Target, a NIL domain-containing protein from Desulfurellales: MISKKIVLRFPKDIADKPLISDICKKYDLTFNIMKANIFPRKEGVLTLEISGEDKAFYKGIDYLKQNGVELTFVEESIKRNEEKCYHCGFCVAVCPTQALTINDRKTMRVDLYKDRCIACGYCVKVCPVKAMNLENEI

Starting binder, a nanobody numbered sequentially along its chain: QVQLVESGGGLVQPGGSLRLSCVDSRSLVSNYPANWYRQAPGKERELVAALYVVGVTDYADSVKGRFTISRDNAKNTVYLQMRDLKPEDTAVYYCNLEDHVRDELTPWGQGTQVTVSS

This is the structural model for those sequences.
Amino acid sequence: MISKKIVLRFPKDIADKPLISDICKKYDLTFNIMKANIFPRKEGVLTLEISGEDKAFYKGIDYLKQNGVELTFVEESIKRNEEKCYHCGFCVAVCPTQALTINDRKTMRVDLYKDRCIACGYCVKVCPVKAMNLENEI
Amino acid sequence: QVQLVESGGGLVQPGGSLRLSCVDSRSLVSNYPANWYRQAPGKERELVAALYVVGVTDYADSVKGRFTISRDNAKNTVYLQMRDLKPEDTAVYYCNLEDHVRDELTPWGQGTQVTVSS
Repeated sequence: MISKKIVLRFPKDIADKPLISDICKKYDLTFNIMKANIFPRKEGVLTLEISGEDKAFYKGIDYLKQNGVELTFVEESIKRNEEKCYHCGFCVAVCPTQALTINDRKTMRVDLYKDRCIACGYCVKVCPVKAMNLENEI
Repeated sequence: QVQLVESGGGLVQPGGSLRLSCVDSRSLVSNYPANWYRQAPGKERELVAALYVVGVTDYADSVKGRFTISRDNAKNTVYLQMRDLKPEDTAVYYCNLEDHVRDELTPWGQGTQVTVSS
């Protein structure tokens, strides 16, 4: 069993296709919606946690990519440049899932928990030294 | 017309190594999952290794740890590196690409023979 958070981008020309339903039926996958911005005949963006048997999971991912879905594994895409970061805490204030948080009040260092991230991008926008990055889809 | 050509097979002693190649004339390797299968005489064709588009690999239990699937997109080639070969690995080896949208595999090629014997 495998479970991963994935940002899916649906170009306009495939936005009407029932691709999420397809992977659930074809590969016995389940999902939870973490974030959605979907409209008919517009580019859609969906952050899902997709779960299933390991082989079936990757077959589902391949199906989505072959249909033209752009996808990014959240854990693999969120990065912090440790040389630039000076732990100012701006990202903590905007992180909706506490993927960025301060645990030790004596040091005030910001910890990054990639498994909590949903790729919202708020931290990238507010970081004054541009230490936070979301890498391109795979 | 997808054309996949397997090569690199041969006769090798037990414990030896071979690297099989699968060349794709239409430059589809980077966009399609790739598979290696083998078929021993009198047996059904079996999946040996799979390479998913995102780079994840999967192997049959009988070859796990000994075989490695990879690809070189610049050369439109999928490889199967075989190490610690055993007599039971003797088979014709085939590659294909998988189209999940159409639920199709590329047509089978002629394959490449691997024979492991002393």

All structures and outcomes here are computed predictions, and none has been tested experimentally.

## Step 1: Y32N

Problem: Is Y32N, in the binder's CDR1, predicted to compromise binding relative to the starting design?

Solution: No, it roughly matches it. The tyrosine rests against the target's Q66, and the smaller asparagine hydrogen bonds to that residue instead. One kind of contact seems to stand in for the other. The starting design remains the running best.

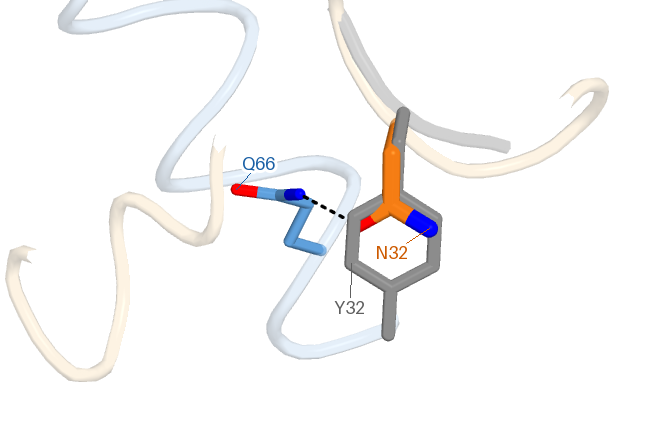
Y32N beside the target's Q66, with the old side chain in gray, the new one in orange and the target in blue. In every panel, a dashed line is a polar contact in that particular model; the discussion ignores those that don't recur across predictions.

## Step 2: Y32T

Problem: Will Y32T let the binder engage the target more strongly in the prediction?

Solution: No, about as strongly. Threonine only grazes the target's Q66, while the binder's P33 moves against Q66 and its H100 gains a hydrogen bond to the target's D62. The aromatic ring appears dispensable, perhaps because other residues compensate. Y32 stays.

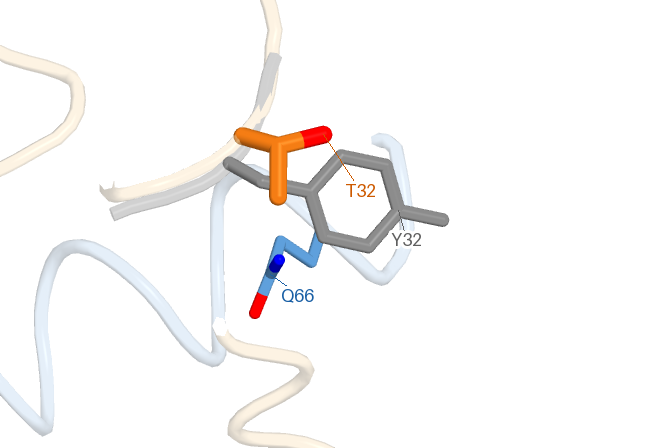
Y32T near the target's Q66.

## Step 3: D58S

Problem: Is D58S, in CDR2, expected to be a help, a hindrance or neither for binding?

Solution: Neither, really. The binder's aspartate lies against the target's K55 and forms a salt bridge with it, whereas serine hardly reaches it. The binder's Y32 also loses touch with the target's Q66. Salt bridges exposed to water often contribute little, which may be the case here. D58 stays.

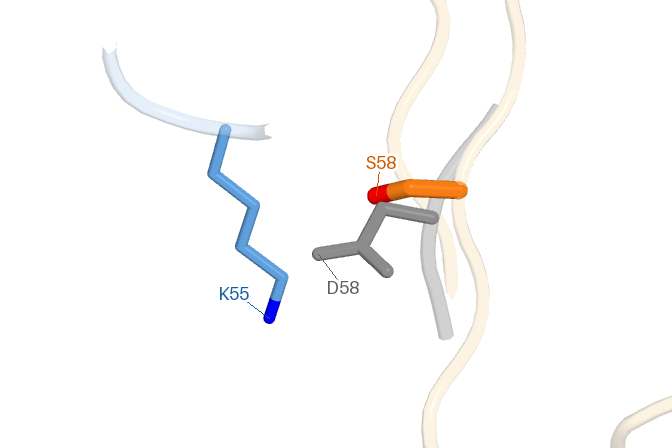
D58S near the target's K55.

## Step 4: D99Y

Problem: Relative to the running best, would D99Y, in CDR3, be expected to raise or lower binding?

Solution: Lower it, most likely by a wide margin. The aspartate only brushes the target's Q66, yet with tyrosine the binder has no reliably predicted placement on the target. So slight a contact does not explain the loss, though a bulky ring might disturb the loop's shape. The mutation is dropped.

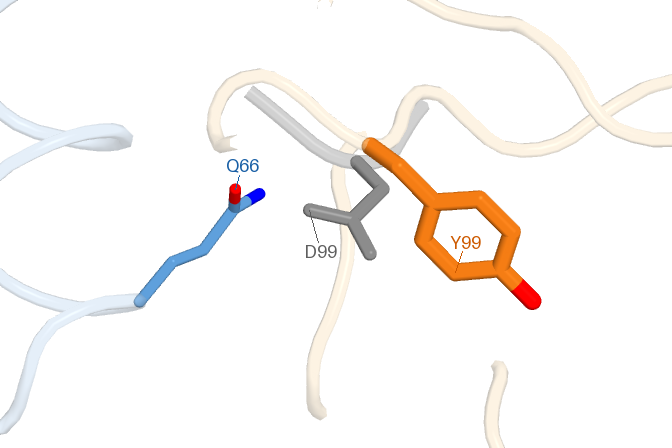
D99Y, shown with the target's Q66.

## Step 5: D103I

Problem: Is D103I, further along CDR3, predicted to make the binder stickier toward the target?

Solution: No, likely far less sticky. The aspartate forms a salt bridge with the target's K26, and with isoleucine the complex cannot be modelled with confidence. This mutation both removes a charge and adds a branched, hydrophobic side chain, so on its own it cannot show which matters. D103 stays.

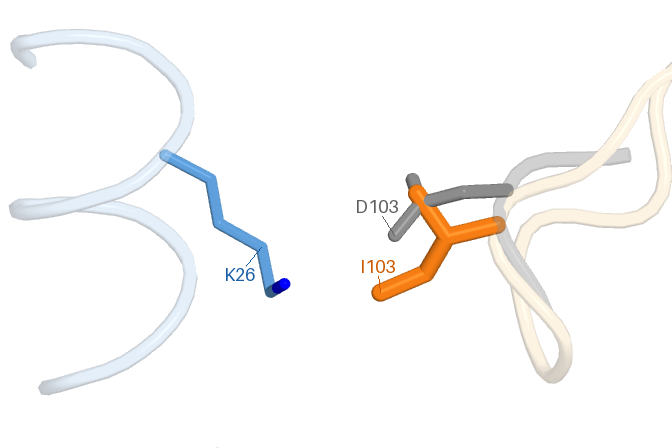
D103I, shown with the target's K26.

## Step 6: V53I

Problem: Does V53I, in CDR2, compromise predicted binding relative to the running best?

Solution: No, it is an improvement. Valine sits against D62 and K65 on a target helix, with a backbone hydrogen bond to D62. Isoleucine keeps all of this and also reaches the target's Q66. The binder's N31 gains a backbone hydrogen bond to Q66, while its Y32 lets go of Q66 and its H100 of D62.

The extra carbon plausibly gives a closer fit along the helix, since even polar side chains offer hydrocarbon stems to lean on. V53I is carried forward into the running best.

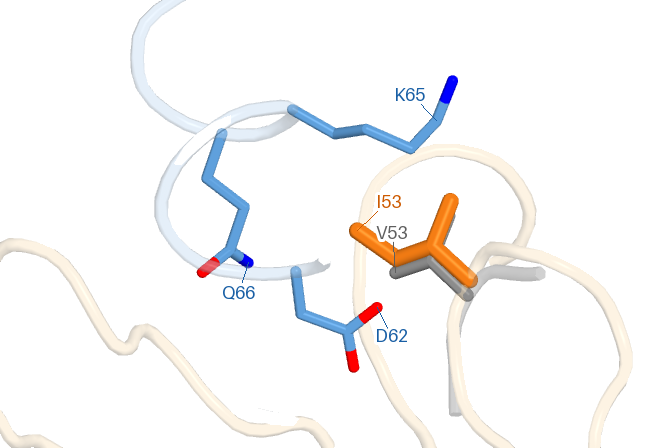
V53I with the target's D62, K65 and Q66.

## Step 7: H100R

Problem: Will H100R, in CDR3, let the binder engage the target more strongly in the prediction?

Solution: Yes, more strongly. Histidine contacts the target's K59 and Y63 and makes a backbone hydrogen bond to Q66. Arginine preserves these contacts and also lies against the target's D62, forming a salt bridge. The binder's Y52 gains contact with K59 too.

Arginine's long, positively charged side chain seems well suited to reaching D62, enough to outweigh the like charge of K59 nearby. The running best now carries V53I and H100R.

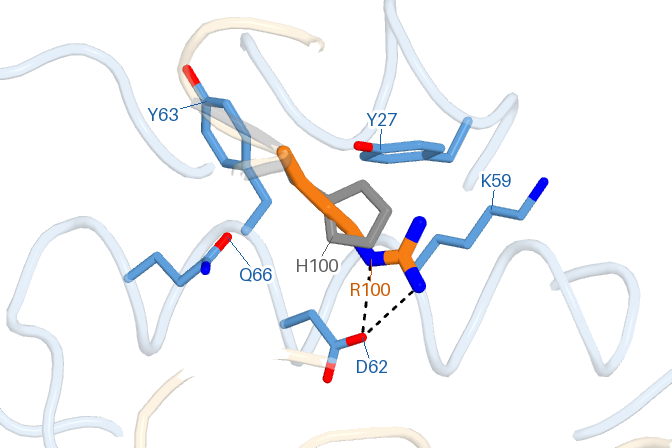
H100R among the target's Y27, K59, D62, Y63 and Q66.

## Step 8: R100D

Problem: What is the predicted verdict on R100D: a help, a hindrance or neither for binding?

Solution: A major hindrance. Aspartate reverses arginine's charge relationships, forming a salt bridge with the target's K59 but placing a like charge beside D62. It keeps the contact with Y63 and the backbone bond to Q66, and adds a hydrogen bond to Q66. Elsewhere in the binder, E98 pairs with K59 and Y32 returns to Q66, but N31 and E98 lose their backbone hydrogen bonds to Q66.

Complementing D62 apparently matters more here than complementing K59. R100 stays.

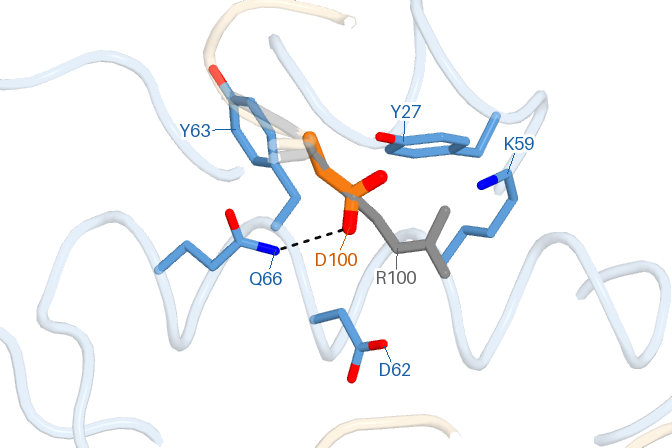
R100D among the target's Y27, K59, D62, Y63 and Q66.

## Step 9: V56A

Problem: Would V56A, in CDR2, be expected to raise or lower binding relative to the running best?

Solution: Neither; it would likely leave binding about the same. Alanine still touches the target's Y58, as valine does, although the binder's Y52 loses contact with the target's K59. A methyl group seems sufficient against this ring. V56 stays.

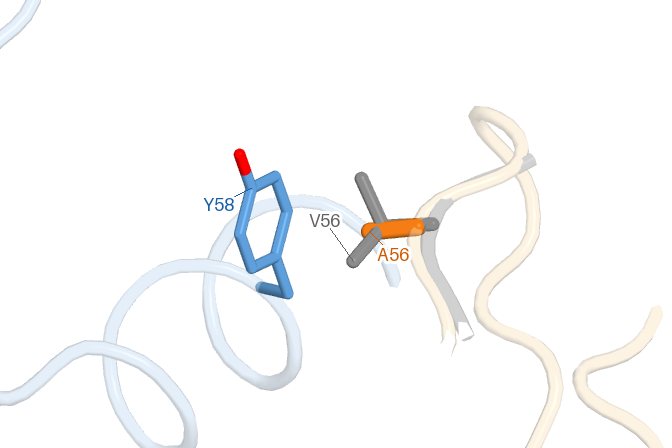
V56A beside the target's Y58.

## Step 10: Y52W

Problem: Is Y52W, in CDR2, predicted to make the binder stickier toward the target?

Solution: No, likely much less sticky. Tyrosine lies across the target's Y58, K59 and D62. Tryptophan keeps Y58 and K59 but trades D62 for K55. The binder's V54 leaves the target's F73, meets I61 and gains a backbone hydrogen bond to D62, while the binder's N31 loses its backbone bond to Q66.

The larger ring system may shift CDR2 into a poorer fit despite the new contacts. Y52 stays.

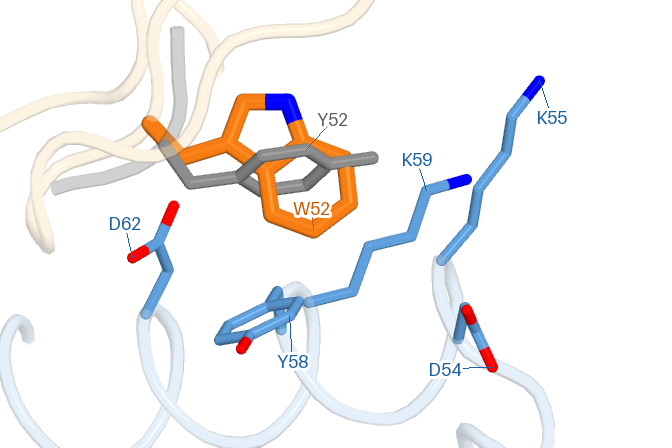
Y52W with the target's D54, K55, Y58, K59 and D62.

## Step 11: V101D

Problem: Is V101D, in CDR3, expected to compromise binding relative to the running best?

Solution: Yes, it compromises it. Valine nestles against the target's Y63 and Q66. Aspartate stays against Y63 and hydrogen bonds to it, but gives up Q66. The binder's Y32 regains Q66, and its R100 adds a backbone hydrogen bond to the target's K26.

These gains probably do not repay the cost of pulling a charged group out of water at a spot that suits a nonpolar one. V101 stays.

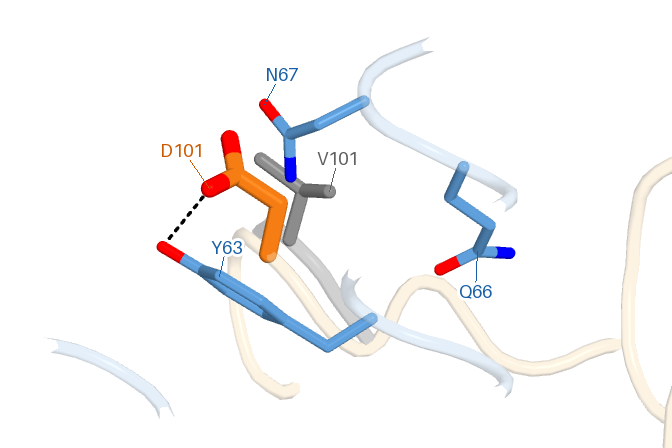
V101D with the target's Y63, Q66 and N67.

## Step 12: R100Y

Problem: Will R100Y let the binder engage the target more strongly in the modelled complex?

Solution: No, far less strongly. Like arginine, tyrosine touches the target's K59, D62 and Y63 and makes the backbone hydrogen bond to Q66. It removes the repulsion with K59 but cannot form the salt bridge with D62, and the binder's N31 loses its backbone bond to Q66.

Together with the histidine and aspartate results, this suggests that the position needs a positive charge reaching D62, and that filling the space is not enough. R100 stays.

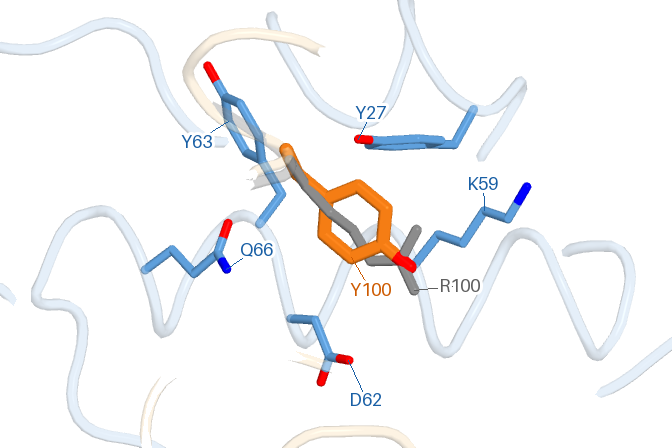
R100Y among the target's Y27, K59, D62, Y63 and Q66.

## Step 13: D99N

Problem: Should we expect D99N to help binding, hinder it or do neither?

Solution: Neither, really. Asparagine skims the target's Q66 just as aspartate does. Since it has nearly the same shape without the charge, the earlier loss with tyrosine more likely reflects bulk or loop shape than the missing charge. D99 stays.

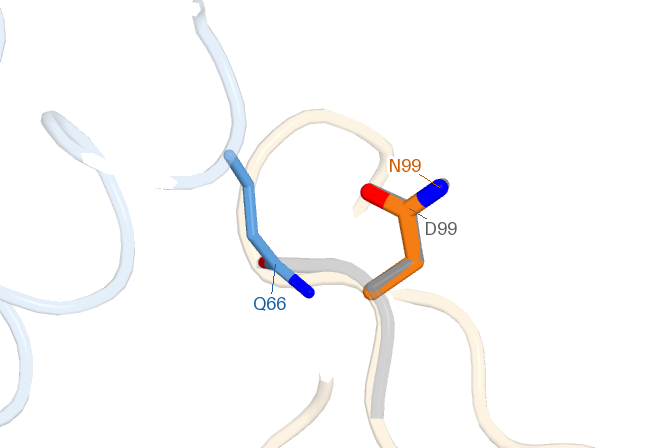
D99N near the target's Q66.

## Step 14: Y52L

Problem: Relative to the running best, would Y52L be expected to raise or lower binding?

Solution: Lower it, most likely by a lot. Leucine keeps tyrosine's contacts with the target's Y58 and D62 but not with K59. The binder's R100 no longer lies snugly against D62, and its N31 loses the backbone hydrogen bond to Q66.

Losing K59 is unlikely to be the whole reason, because V56A removes that contact at no evident cost. With both a larger and a smaller replacement faring badly, tyrosine's particular shape seems to help seat the surrounding loops. Y52 stays.

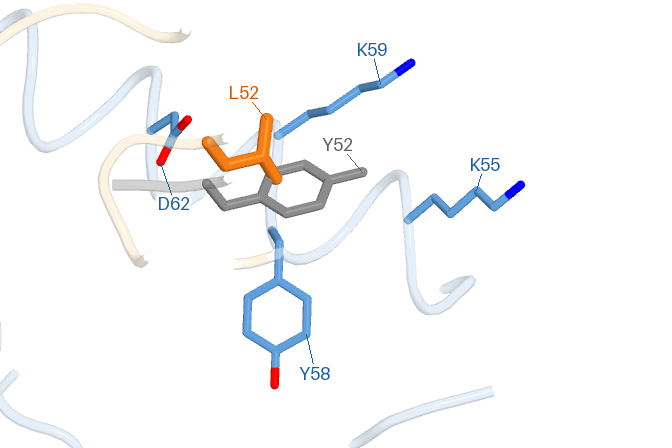
Y52L with the target's K55, Y58, K59 and D62.

## Step 15: D103N

Problem: Is D103N predicted to make the binder stickier toward the target?

Solution: No, likely unchanged. The salt bridge with the target's K26 disappears, and asparagine makes no lasting contact with the target. The bridge therefore looks dispensable. The earlier loss with isoleucine may instead come from its hydrophobic, branched side chain, although that mutation is tested before V53I and H100R are in place. D103 stays.

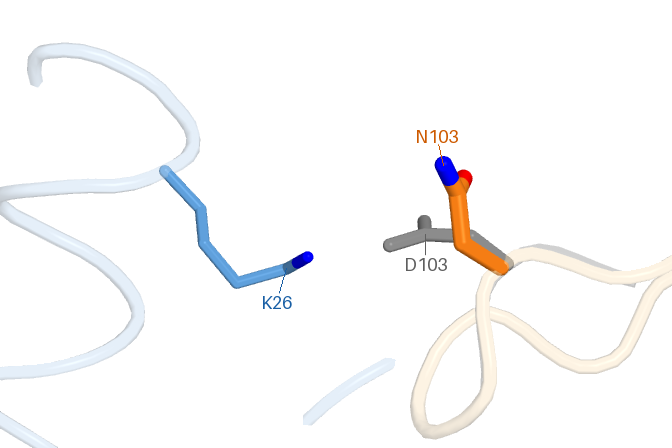
D103N, shown with the target's K26.

## The overall best design

The best design carries V53I and H100R. It is predicted to bind far better than the starting design, with moderate confidence in the modelled interface.

Final binder: QVQLVESGGGLVQPGGSLRLSCVDSRSLVSNYPANWYRQAPGKERELVAALYIVGVTDYADSVKGRFTISRDNAKNTVYLQMRDLKPEDTAVYYCNLEDRVRDELTPWGQGTQVTVSS

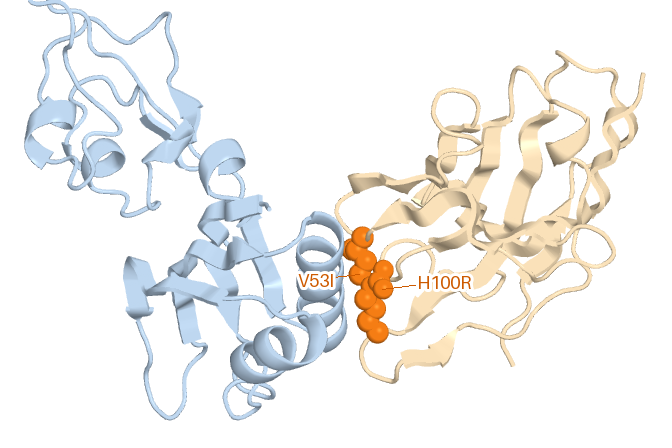
The whole final complex, with the target in pale blue, the binder in pale orange and the mutated side chains at positions 53 and 100 as orange spheres.

## What this target wants from a binder

The predictions favor a binder whose CDR2 and CDR3 fit closely around the target helix bearing Y58, K59, D62, Y63, K65 and Q66. On the binder, they favor tyrosine at 52 to span Y58, K59 and D62, and isoleucine at 53 to reach from D62 to Q66. They also favor arginine at 100 to pair with D62, and a small nonpolar side chain such as valine at 101 against Y63 and Q66.

Backbone hydrogen bonds from the binder's N31, E98 and R100 to the target's Q66 support this arrangement. The N31 bond vanishes with every unfavorable mutation at 52 and 100, though it may be a sign of good fit rather than its cause.

Binder positions 32, 56 and 58 tolerate the smaller residues tried, and the salt bridges to the target's K55 and K26 each appear optional. At binder positions 99 and 103, the predictions favor a small polar residue, either aspartate or asparagine. They argue against tyrosine at 99, isoleucine at 103, tryptophan or leucine at 52, aspartate or tyrosine at 100, and aspartate at 101.